The binder covered a largely helical surface on the ArnR1-like winged helix-turn-helix domain of a protein from a Thermoproteota archaeon, where exposed hydrophobic side chains lay among polar and charged ones. The target had this sequence: MRRKYRSQASIILDVLEAMNRDVRITEIMTKANLPYDRLKEILNHLLEKKLVEARKLGDSPLYSITLEGMKVRNELRKLRRLFDELGLTL

The starting binder was the following nanobody: QVQLVESGGGLVQPGGSLRLSCAASGSLFFLLSYGWYRQAPGKQRELVAHINFADRTKYADSVKGRFTISRDNAKNTVYLQMNSLKPEDTAVYYCNENVNEEPLLDGGDYGGYLSWGQGTQVTVSS

All structures were modelled, and every outcome describes the predicted quality of an interface, without support from experiment. Residues are numbered sequentially along each chain, not by an antibody scheme. Mutated positions belong to the binder, and the residues they contact belong to the target. Each step was built on, and compared with, the incumbent, the best design up to that point.

The first step, A54G, removed the methyl group with which Ala54 in CDR2 rested on His45. It was predicted to be tolerated, and the starting design remained the incumbent. Glycine only grazed Gln8 and His45, and the binder's Val99 lost its backbone hydrogen bond to Ala9, with little apparent cost.

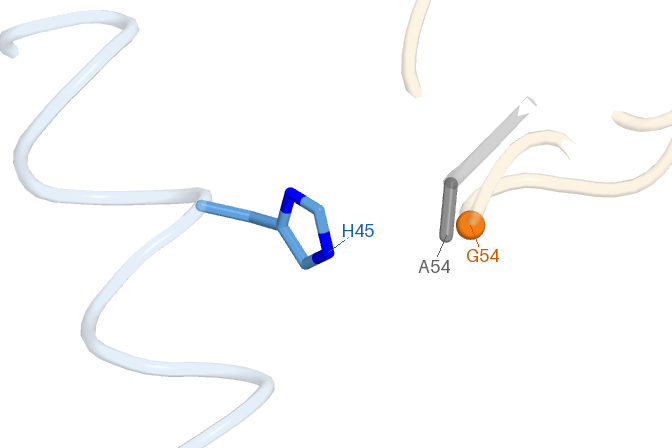
A54G beside the target's His45, with the old side chain gray, the new one orange and target residues blue. The close-ups each come from a single predicted structure, whose polar contacts are dashed; a bond that most other predictions lack is treated as absent in the text.

L32Y/L114V altered Leu32 in CDR1, which scarcely reached Gln8, and Leu114 in CDR3, which lay against Phe83. Predicted affinity was far lower. No reliable binding mode emerged, so the loss could not be assigned to either the bulkier tyrosine or the shorter valine.

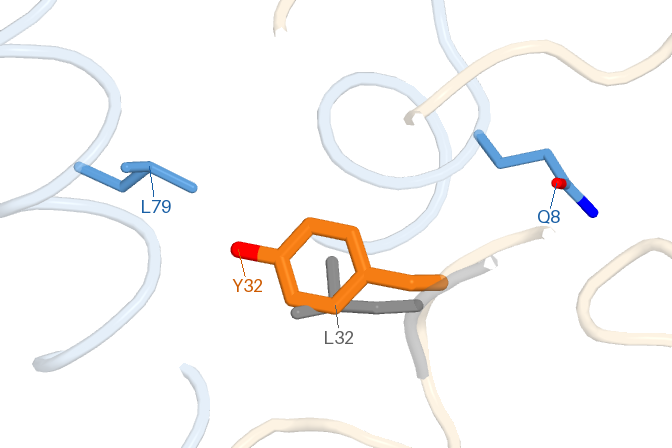
L32Y with the target's Gln8 and Leu79.

In S33E/F53S, Ser33 had made only marginal contact with Gln8, whereas the ring of Phe53 had packed against Gln8 and His45. The pair was computed to be strongly unfavorable. The binder could not be placed with confidence; either the loss of the ring or a new charge near Gln8 might have been responsible.

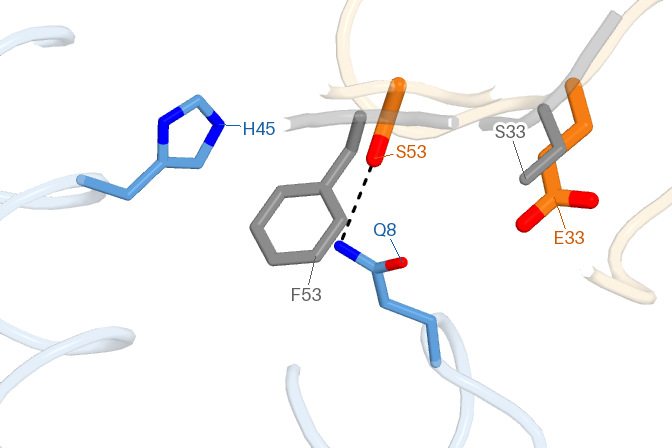
S33E/F53S with the target's Gln8 and His45.

G112S gave a side chain to a CDR3 glycine that had brushed Phe83. Predicted affinity was essentially unchanged, and the mutation was not kept. Serine lay only loosely near Arg3 and Phe83, suggesting a peripheral position, while the binder's Arg56 came close to the target's like-charged Arg38.

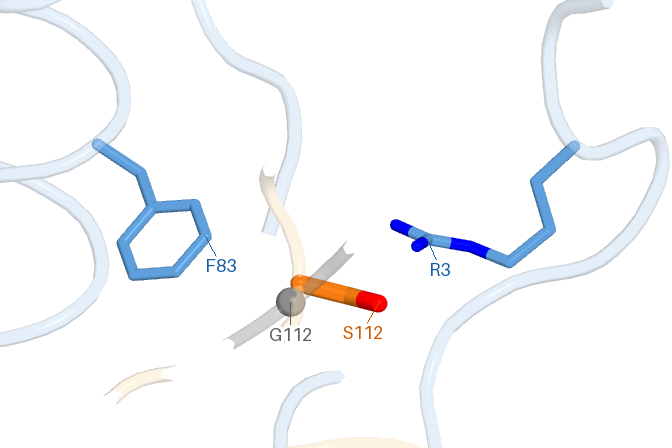
G112S with the target's Arg3 and Phe83.

The next step, L28Q/L114I, replaced Leu28, which sat on Glu75 and Leu76, together with Leu114 on Phe83. It was predicted to be damaging and left the binding mode uncertain. A polar amide may have suited Leu76 poorly, or isoleucine may have fitted Phe83 less well, but the effects were not separated.

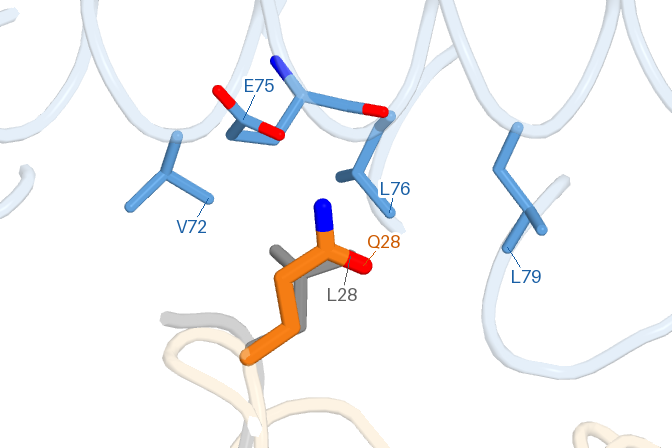
L28Q with the target's Val72, Glu75, Leu76 and Leu79.

V99L lengthened a CDR3 residue that packed against Ser7, Ala9, Phe83 and Leu90 and formed backbone-to-backbone hydrogen bonds with Gln8 and Ala9. Predicted affinity was lower. No dependable model of the complex resulted, but where main chains approach so closely there may be little room for a longer side chain.

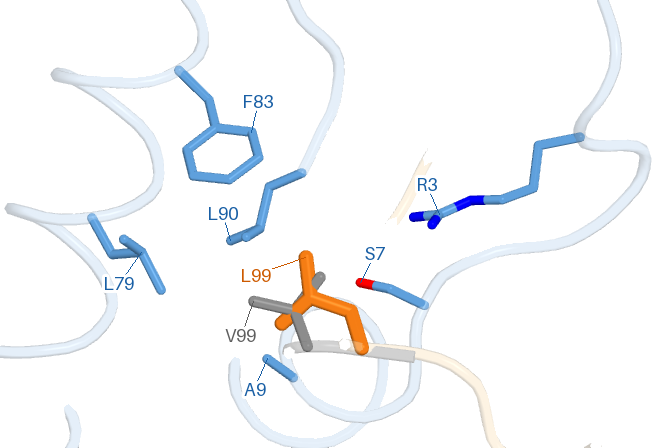
V99L with target residues including Ser7, Ala9, Phe83 and Leu90.

L32H changed only Leu32, with its faint contact to Gln8. The substitution was predicted to be severely damaging, and the binder's position became uncertain. So slight a contact could not explain this; the leucine may instead have helped to hold CDR1 in shape.

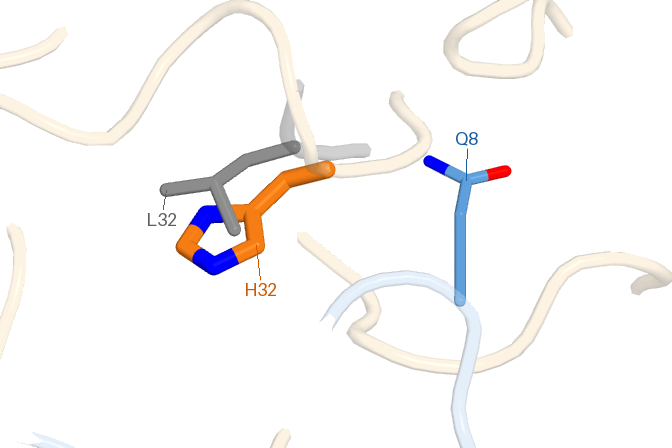
L32H with the target's Gln8.

L31V shortened the neighboring Leu31, which packed on Ile12 and hydrogen-bonded to Gln8 through its backbone. Predicted affinity was much higher, and this variant became the incumbent. Valine kept those interactions and also met Val72 and Leu76, while the binder's Phe53 gained contact with Ile42. The compact, branched side chain probably let the loop settle more closely into this hydrophobic patch.

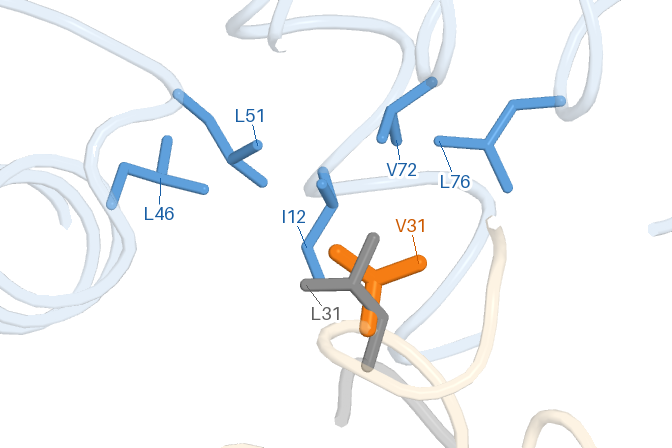
L31V among the target's Ile12, Leu46, Leu51, Val72 and Leu76.

In the new incumbent, Phe30 only skimmed Lys49, while Phe53 packed against Gln8, Ile12, Ile42, His45, Leu46 and Lys49 and made a backbone hydrogen bond to Gln8. Replacing both, as F30I/F53S, was computed to be highly unfavorable. Ile30 packed on Lys49 and Leu51, but Ser53 offered just a hydrogen bond to Gln8, and the binder's Val31 lost its own bond to that residue. Loss of the ring's broad packing was the likelier cause, although this step did not isolate it.

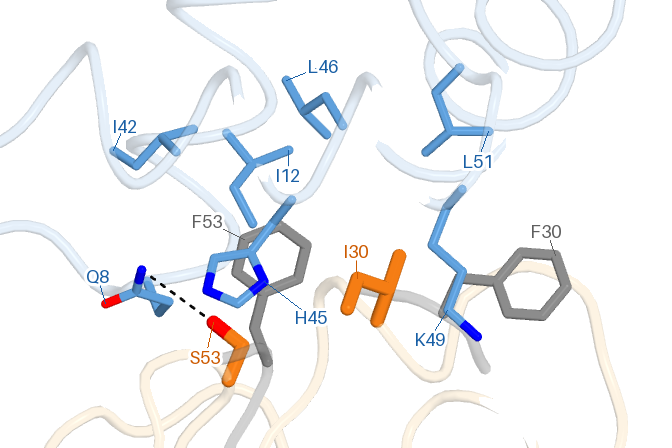
F30I/F53S with target residues including Gln8, Ile12, His45, Lys49 and Leu51.

L32D put a carboxylate in place of Leu32, then at the fringe of Gln8 and Ala9. Predicted affinity was far lower, and no convincing complex was obtained. As with histidine, a polar residue may have failed to provide the loop with the support that leucine gave.

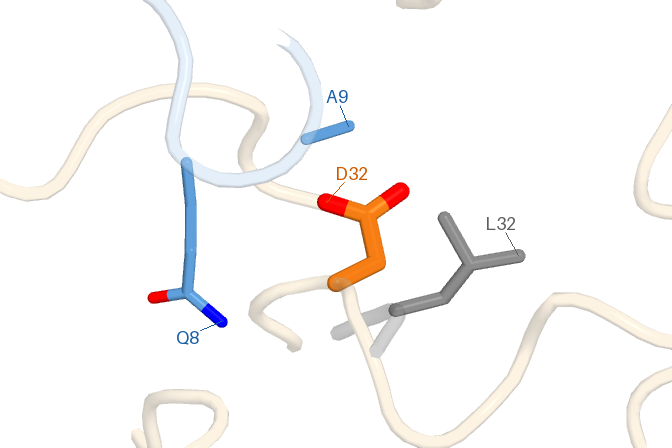
L32D with the target's Gln8 and Ala9.

Y110D/G111E introduced adjacent acids into CDR3, where Tyr110 had rested on Met1 and Gly111 had hardly touched Phe83 and Leu88. The combination was predicted to be advantageous and was carried forward with L31V. Asp110 made no persistent contact, whereas Glu111 packed against Phe83 and Leu88, presumably through its methylene groups. That packing may have contributed, but neither mutation was tested alone.

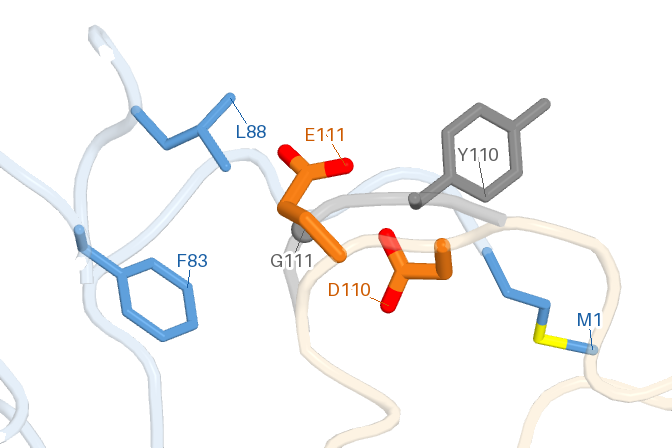
Y110D/G111E with the target's Met1, Phe83 and Leu88.

L32Y/V99F placed aromatic rings at Leu32, still barely in reach of Gln8 and Ala9, and at Val99, which packed on Ser7, Ala9 and Leu90 and paired with the backbone of Gln8 and Ala9. This was computed to be very unfavorable. Tyr32 merely grazed Gln8 and Leu79, while Phe99 reached Leu79 and Phe83 but lost Ser7 and the hydrogen bond to Ala9. In CDR1, Phe30 gained Val72, but Leu28 left Leu76, and Val31 left Ile12 and Val72. One or both rings appeared to have pushed that loop off its patch.

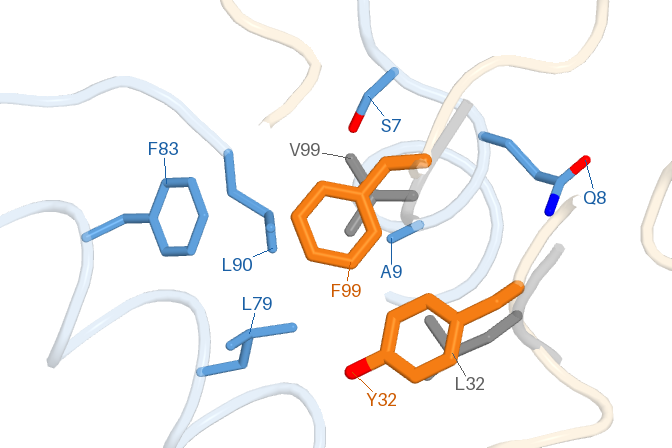
L32Y/V99F with target residues including Gln8, Ala9, Leu79, Phe83 and Leu90.

V31L restored the original residue where Val31 had been packing against Ile12, Val72 and Leu76. Predicted affinity fell sharply. Leucine retained Ile12, Val72 and the backbone bond to Gln8, but touched Leu51 instead of Leu76. This supported the inference that fit mattered more here than hydrophobic bulk.

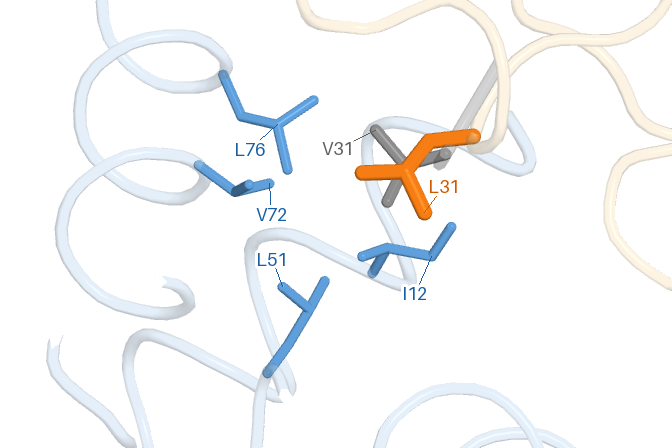
V31L with the target's Ile12, Leu51, Val72 and Leu76.

F30I was then made alone, at a point when Phe30 both packed on Lys49 and bonded to it through the backbone. It was computed to be favorable, and the incumbent acquired it. Isoleucine made the same contacts, which therefore did not explain the gain. The result did point to F53S as the harmful part of F30I/F53S, although CDR3 had changed in between.

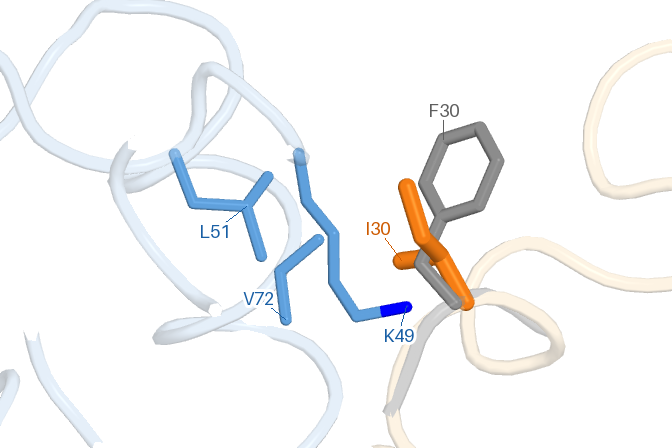
F30I with the target's Lys49, Leu51 and Val72.

F53W enlarged the ring that lay against Gln8, Ile12, His45, Leu46 and Lys49, at a position with backbone hydrogen bonds to Gln8 and Lys49. The mutation was predicted to be tolerated but did not displace the incumbent. Tryptophan preserved these interactions and added Ile42; elsewhere in the binder, Ile30 gained Leu51 and Glu111 lost Phe83. The site seemed to accommodate either large aromatic residue.

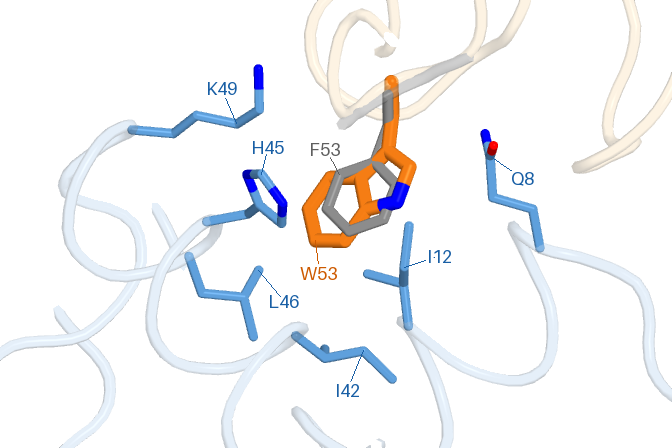
F53W among the target's Gln8, Ile12, Ile42, His45, Leu46 and Lys49.

S27A removed the hydroxyl of Ser27, a CDR1 residue in glancing contact with Val72 and Glu75. Predicted affinity stayed about level, and the incumbent stood. Alanine touched the same residues just as lightly, so the hydroxyl probably contributed little.

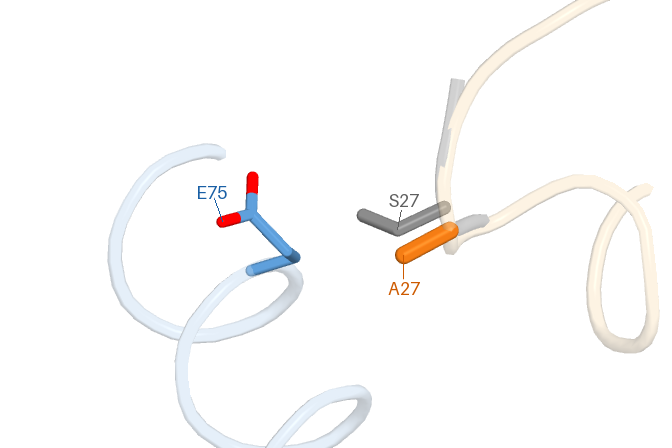
S27A with the target's Glu75.

S27D placed a negative charge on the same residue at the edge of Val72 and Glu75. It was computed to be neutral and was not adopted. Asp27 packed against Glu75 despite their like charges, and the binder's Ile30 gained Leu51. Solvent exposure may have softened the repulsion, or the added packing may have offset it.

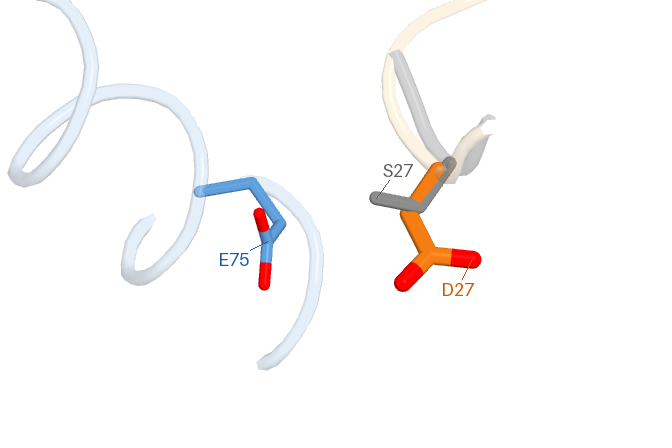
S27D with the target's Glu75.

V31H substituted an imidazole for the valine held among Ile12, Val72 and Leu76. The change was predicted to be severely damaging and was discarded. No trustworthy binding mode was found, consistent with a larger, polar ring being ill-suited to a snug hydrophobic site.

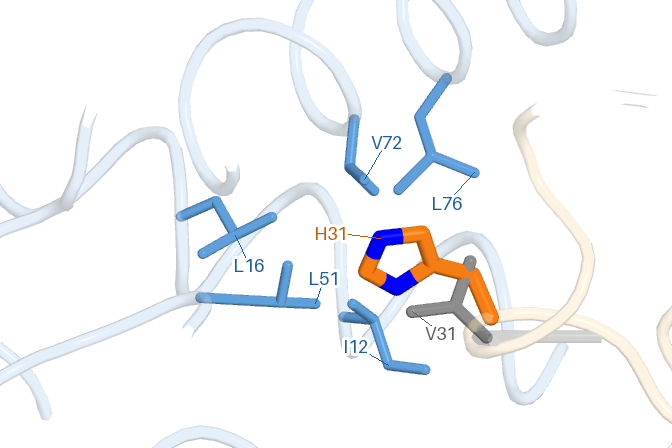
V31H, laid onto the earlier design's pose, with the target's Ile12, Leu16, Leu51, Val72 and Leu76.

The best design overall carried F30I/L31V/Y110D/G111E. Its interface was modelled with confidence, and its predicted affinity was far higher than that of the starting nanobody: QVQLVESGGGLVQPGGSLRLSCAASGSLFIVLSYGWYRQAPGKQRELVAHINFADRTKYADSVKGRFTISRDNAKNTVYLQMNSLKPEDTAVYYCNENVNEEPLLDGGDDEGYLSWGQGTQVTVSS

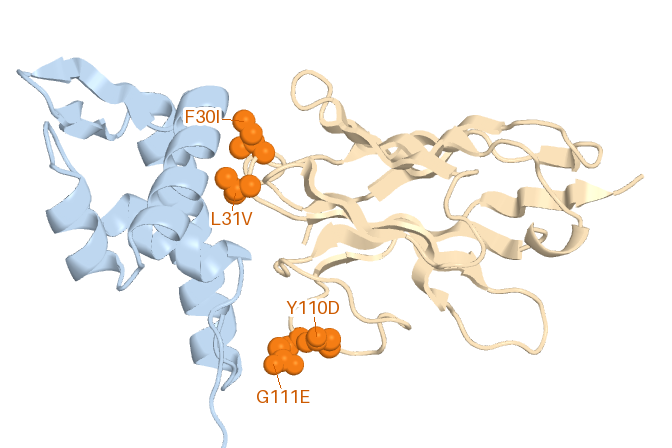
The final complex, with the target pale blue, the binder pale orange and side chains that differ from the start shown as orange spheres.

Taken together, the predictions favored closely fitted hydrophobic side chains, supported by backbone hydrogen bonds to the target's Gln8, Ala9 and Lys49. On the binder, they favored valine at position 31 against Ile12, Val72 and Leu76, a large aromatic residue at 53 against Gln8, Ile12, His45, Leu46 and Lys49, and valine at 99 beside Ser7, Ala9 and Leu90. Isoleucine was preferred to phenylalanine at 30, and Asp110 and Glu111 were favored as a pair. Leu28 on Glu75 and Leu76, and Leu114 on Leu79 and Phe83, extended the packing but were never changed alone. The modelled salt bridges, from the binder's Arg56 to Glu41 and Glu101 to Arg38, went untested.

Positions 27, 54 and 112 accepted the small substitutions tried. The predictions argued against larger residues at 31 and 99, against serine at 53, though it appeared only in pairs, and against polar replacements for Leu32, which mattered despite hardly touching the target.